# Design review of a minibinder for the SEC13 homolog

The target is a Protein SEC13 homolog from Opisthokonta, possibly a single domain of it. Every structure and binding verdict here comes from computation, and none from measurement.

Target sequence: MGVNSVSWAPATSPGSIVSSAPGPGSVGNRRFVTGGSDNVLKIWSFDPASQSYKQEGEPLTGHTDWVRDVAWSPTVLQKSYIASASQDKTVRIWTSDPSSNGQWDSKVLNFDAPVWRVSWSLSGNVLAVSGADNKVSLWKENLRGEWECVKSIEE

Starting binder: QSEEEAWRFLRRAYRELLRFIRDNDEEGFFNALYKFISSVRSRGFSEEFRREFRAMIAILAAKLEEQ

The two are predicted to dock like this:
Amino acid sequence: MGVNSVSWAPATSPGSIVSSAPGPGSVGNRRFVTGGSDNVLKIWSFDPASQSYKQEGEPLTGHTDWVRDVAWSPTVLQKSYIASASQDKTVRIWTSDPSSNGQWDSKVLNFDAPVWRVSWSLSGNVLAVSGADNKVSLWKENLRGEWECVKSIEE
Amino acid sequence: QSEEEAWRFLRRAYRELLRFIRDNDEEGFFNALYKFISSVRSRGFSEEFRREFRAMIAILAAKLEEQ
Repeated sequence: MGVNSVSWAPATSPGSIVSSAPGPGSVGNRRFVTGGSDNVLKIWSFDPASQSYKQEGEPLTGHTDWVRDVAWSPTVLQKSYIASASQDKTVRIWTSDPSSNGQWDSKVLNFDAPVWRVSWSLSGNVLAVSGADNKVSLWKENLRGEWECVKSIEE
Repeated sequence: QSEEEAWRFLRRAYRELLRFIRDNDEEGFFNALYKFISSVRSRGFSEEFRREFRAMIAILAAKLEEQ
């Protein structure tokens, strides 16, 4: 029933008070995502008034089985990307931009076996995916916004 | 394999693969990677180690791909 994975959003683009603020534990408007056995992702943001993290918006629905891993892309451009890996044999890539009023769309990548891990390259240009099939696959977004597998490595 | 031997293997693989990335040598990277994969298949490493090994592959291969 619990949370299986957590991933932090990159610091915000407007000067990143968190990155330039006093030492560890700075509490600007940081956000993170969780995924777990309730099959959803949840976005959390720090609320200065209550000094605690509060759920932001509605849960992100679509997966039909446990979410095993989540990863928030390190890119700080206008669009935010989150990847999720699920027991339902899919990866979902969730996107949101400032004009979407907090809404997230998703694109689905289908696999032959449960997916356990997702991770972004340092630039956010490449998504690495691995799961029960003992393969590591690399994915890139093309100019039409579609995700293509560019490499598959069998263990 | 003892836990210490497994972590020494992982560290060596990481260093060697990083060298190929630094040199932008894609062919060398994959040749070395598949030799490490073959070694992992033939030895009795734990499933926990295999997960860490795959995580390393994912990170390093993605880094090479984005260069």

The binder is helical and 67 residues long, so any higher residue number belongs to the target. Its second helix sets F30, L33 and I37 along the target's tail, from K151 to E155. Its third helix crosses the neighbouring strands and loops: R54 pairs with E155, I57 lies on V136, A62 rests on S121 and V126, E65 pairs with K140, and E66 hydrogen-bonds to S121 and S123. Each mutant is built on, and compared with, the working design, the best so far.

1. K63Q and E66D alter the end of helix 3, where K63 grazes L122 and E66 bonds to the serine loop. The pair is predicted to be beneficial and enters the working design. Q63 packs on L122, while D66 keeps the serine bonds and adds N125 and V126. The shorter acid may fit the loop more snugly, though either mutation could be responsible.

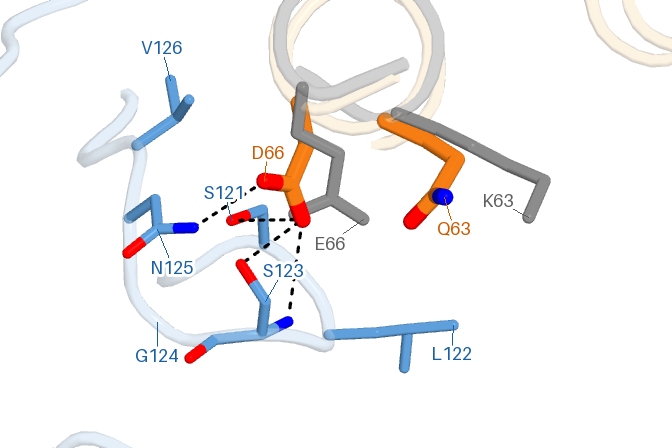
E66D and K63Q beside target residues S121 to V126, with old side chains gray, new ones orange and the target's residues blue. Throughout, dashed lines are the polar contacts of just the one model drawn; the text counts only contacts that most of the models share.

2. A61V enlarges a helix 3 alanine that rests on L138. The modelled interface deteriorates sharply, and no reliable pose emerges. Valine branches right beside the backbone, which may crowd the contact or strain the helix.

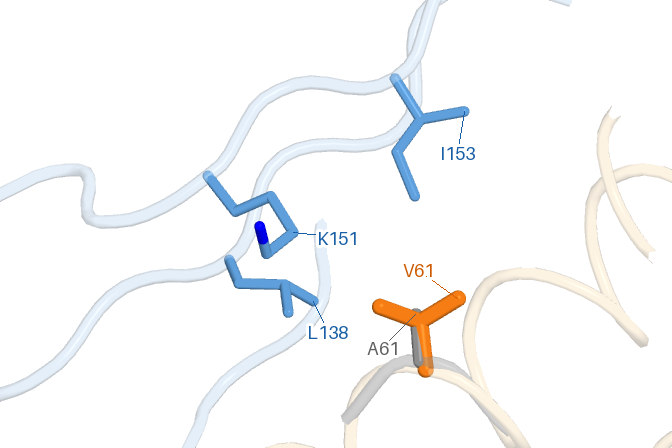
A61V with target L138, K151 and I153.

3. I37L and V40I change helix 2, where I37 packs on E155 and V40 brushes it. Together they are predicted to be deleterious. L37 only skims the tail, I40 finds no lasting partner, and R41 and F53 lose their contacts there, suggesting a looser fit.

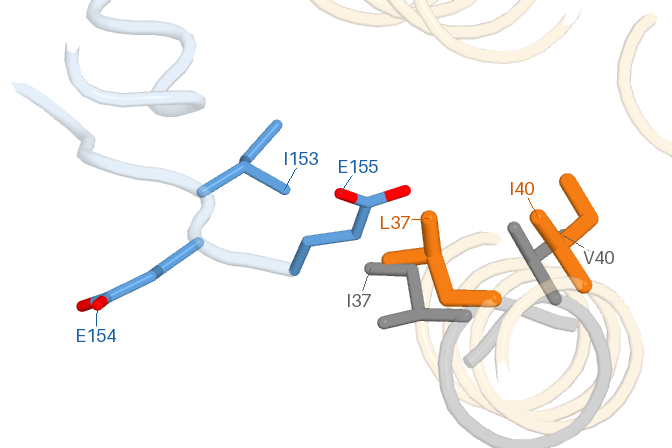
I37L and V40I with target I153, E154 and E155.

4. F53H and E65Q replace a ring lying on E155 and the acid paired with K140. The modelled interface deteriorates greatly. H53 hardly reaches E155, and Q65 keeps V126 and L138 but loses K140 and V150. Binder E26 also loses its salt bridge to K151. Either mutation could account for the damage.

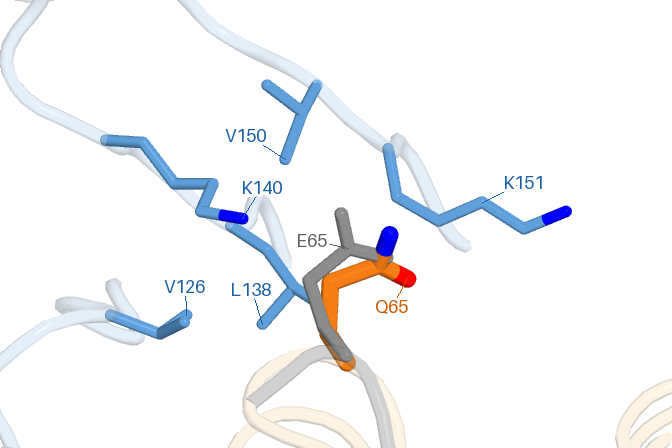
E65Q with target V126, L138, K140 and V150.

5. R41N removes an arginine bonded to the E154 backbone, and A62E puts an acid where alanine touches V126. The prediction is strongly deleterious, with no dependable pose. Asparagine may be too short, or glutamate too large and polar for its site.

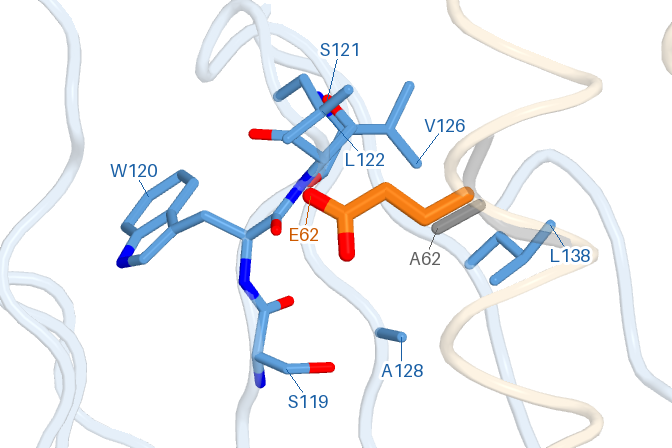
A62E, laid onto the earlier design's pose, with target S121, L122 and V126.

6. Y34F takes the hydroxyl from a helix 2 tyrosine that grazes S152 and I153. The modelled interface deteriorates. F34 makes no consistent contact, but so faint an original contact hardly explains the loss.

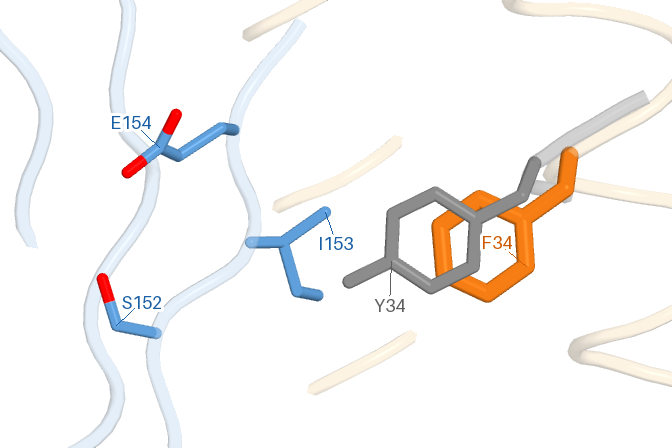
Y34F with target S152, I153 and E154.

7. I37L, at the E155 contact, now accompanies E65K, which reverses the charge facing K140. The combination is predicted to be deleterious. K65 stays on V126 and L138 without the salt bridge, and the tail contacts slip as in mutant 3. Lysine facing lysine is a plausible cost, although I37L may contribute.

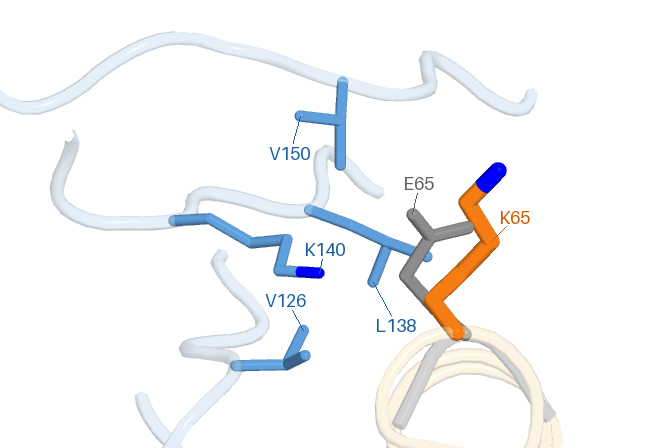
E65K with target V126, L138, K140 and V150.

8. A61L returns to the alanine on L138. The modelled interface improves, and the working design takes the mutation. L61 spans L138 and I153, while F30 and L33 give up I153. Further along helix 3, E52 and A55 engage R117, and R54 bonds to the G131 backbone. Leucine branches farther out than valine and suits helices better, which probably lets it fill this hydrophobic patch.

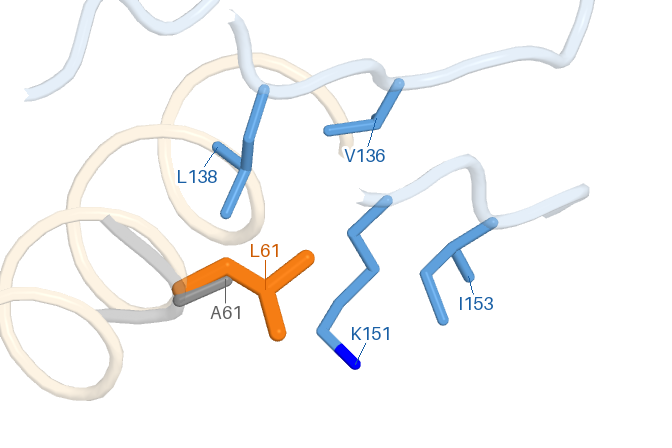
A61L with target V136, L138, K151 and I153.

9. R54K and A62V change the arginine linking E155 to the G131 and D133 backbone, and the alanine on S121 and V126. They are predicted to be highly deleterious, and the pose becomes uncertain. Lysine keeps the charge but cannot match arginine's spread of hydrogen bonds, and valine may crowd the loop.

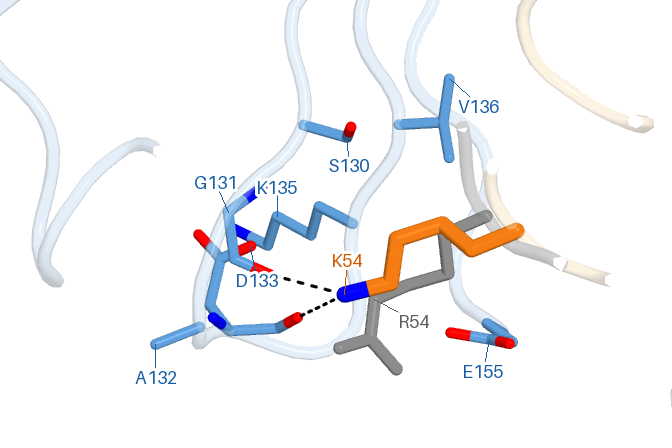
R54K with target G131, D133, V136 and E155.

10. R51F and A62F put aromatic rings in place of an arginine lying on W116 and the alanine on S121 and V126. The modelled interface deteriorates severely, leaving no trustworthy pose. All three enlargements of A62 share this result, which suggests a tight space, though each has a companion mutation.

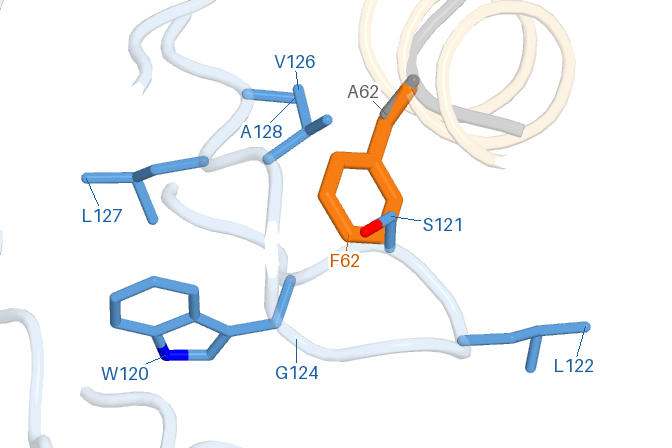
A62F, laid onto the earlier design's pose, with target S121, L122 and V126.

11. E65I swaps the acid that packs on V126 and L138 and pairs with K140. This single mutation is predicted to be strongly deleterious. I65 touches L138 and K151 but loses V126 and the salt bridge. Hydrophobic packing apparently cannot replace a long side chain with an acidic tip.

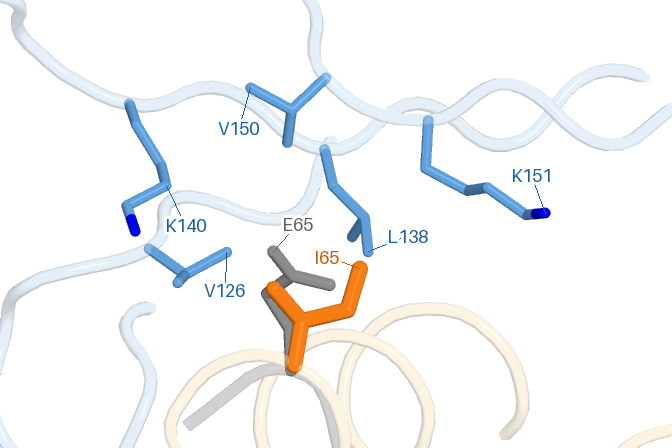
E65I with target V126, L138, K140 and K151.

12. E52A and A55T alter the residues that pair with and pack on R117. The modelled interface deteriorates markedly. A52 loses contact, T55 scarcely meets R117, and R54, I57 and I59 each shed a contact. The missing charge or the bulkier threonine may unseat the helix.

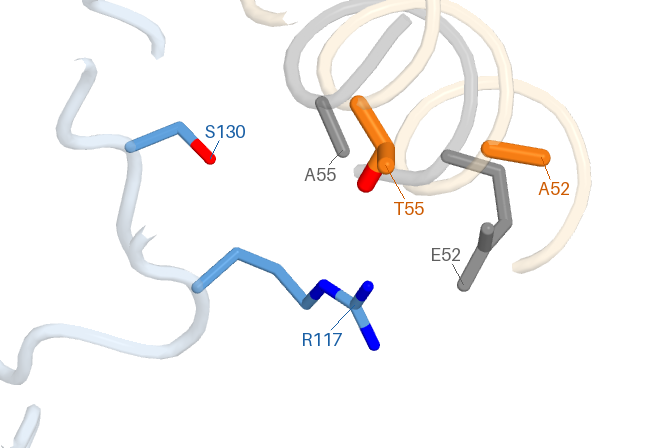
E52A and A55T with target R117 and S130.

13. Y34S shrinks the tyrosine skimming I153, and R50I removes an arginine paired with E155. A large deleterious effect is predicted, and no convincing pose is found. The lost salt bridge is a reasonable suspect, but mutant 6 shows that position 34 is sensitive too.

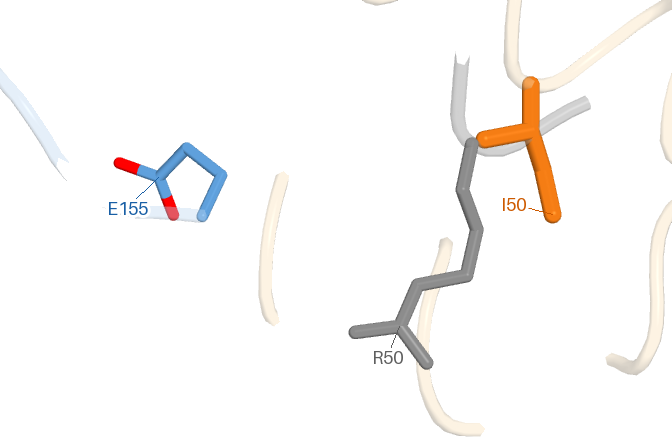
R50I with target E155.

14. V40A trims the valine that brushes E155. It is predicted to be neutral and is not carried forward. A40 has no persistent contact, consistent with a position at the interface's margin.

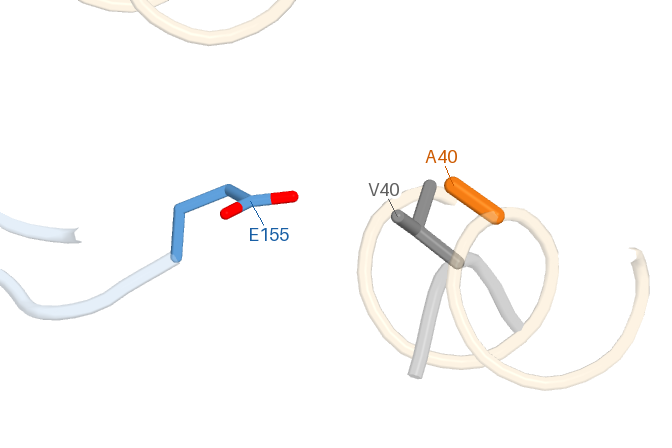
V40A with target E155.

15. R41K and E65W replace an arginine now only grazing E154 and E155, and the partner of K140. The modelled interface deteriorates. K41 stays marginal, while W65 covers V126, L138, V150 and K151. The broader packing probably fails to repay the lost salt bridge, though R41K may share the blame.

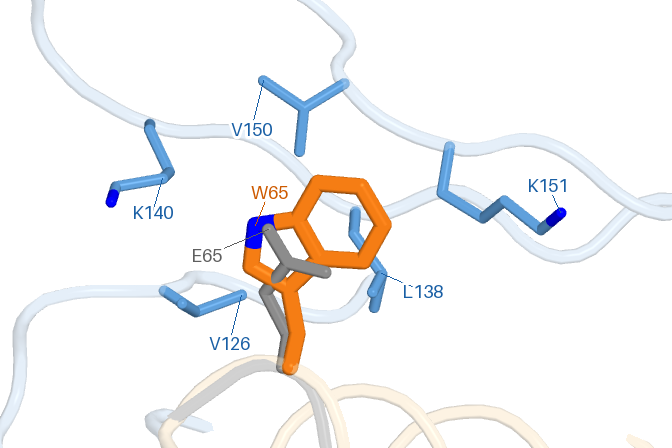
E65W with target V126, L138, V150 and K151.

16. A55D places an acid where alanine packs on R117. The prediction is heavily deleterious. D55 forms a salt bridge to R117, but E52 loses its own, R54 releases G131, and binder R51 comes close to the like charge of target R68. The new pairing seems to displace a better arrangement.

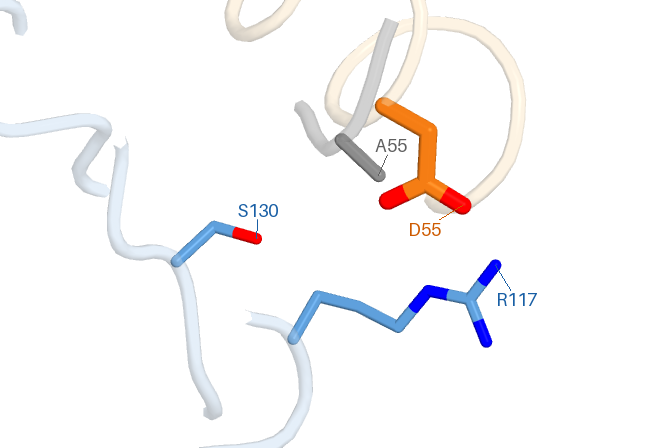
A55D with target R117 and S130.

17. W7L changes a helix 1 residue with no regular target contact, and A58G strips a methyl group that lightly touches A128, V129, V136 and L138. The pair is predicted to be beneficial and joins the working design. L7 makes no lasting contact, G58 remains near the strands, and I59 leaves S119. Glycine might let the helix settle closer, but the contacts do not explain the gain or assign it to either mutation.

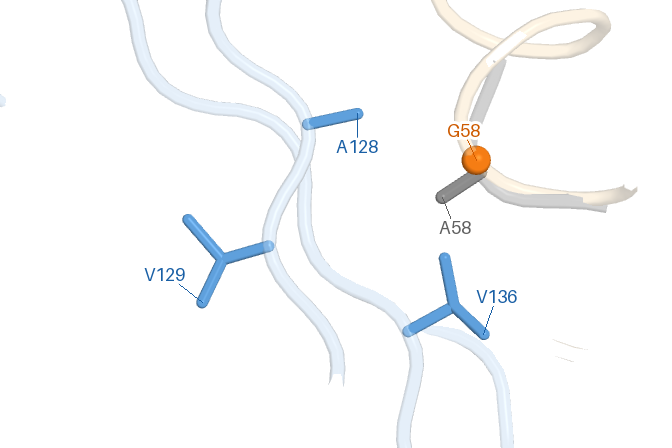
A58G with target A128, V129 and V136.

18. I57Y enlarges the residue on V136, and E65A truncates the partner of K140. The modelled interface deteriorates. Y57 adds packing on I153 and a hydrogen bond to E155, but L61 loses I153, and A65 keeps only V126. The missing salt bridge again seems a likely cost, and tyrosine may also displace its neighbours.

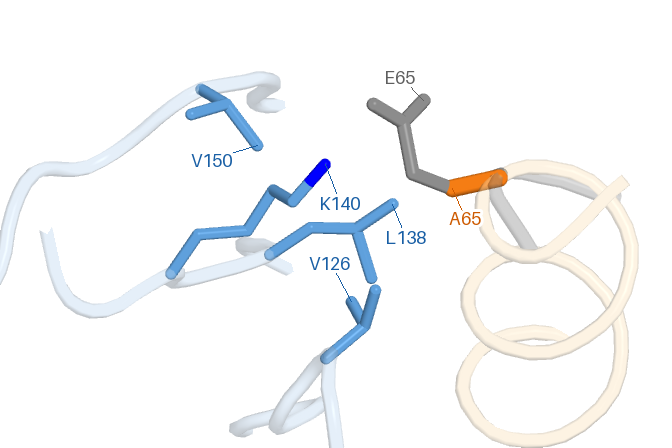
E65A with target V126, L138, K140 and V150.

The best design is mutant 17, which carries W7L, A58G, A61L, K63Q and E66D. It is predicted to be far better than the start, and its interface is modelled with confidence.

Final binder: QSEEEALRFLRRAYRELLRFIRDNDEEGFFNALYKFISSVRSRGFSEEFRREFRAMIGILLAQLEDQ

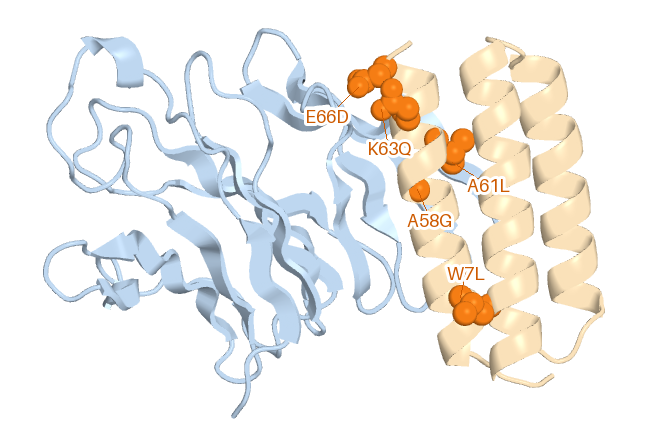
The final complex, with the target pale blue, the binder pale orange and side chains that differ from the start as orange spheres.

For this target, the predictions favor a helix with a hydrophobic centre and polar anchors on either side. The centre takes leucine at 61, across L138 and I153, with I57 on V136 and small residues at 58 and 62. On one side, glutamate at 65 pairs with K140 and aspartate at 66 bonds to S121 and S123. On the other, R50 and R54 pair with E155, R54 also holds the G131 and D133 backbone, and E52 and A55 meet R117. F30, I37 and F53 line the target's tail.

Single mutations argue against valine at 61, isoleucine at 65, aspartate at 55 and phenylalanine at 34, while position 40 tolerates alanine. Paired mutations argue, less firmly, against enlarging A62, leucine at 37, and replacing R50 or R54. Every mutant lacking E65 is predicted to be deleterious, and added packing or a new salt bridge is not favored here when it costs an established charge pair of helix 3.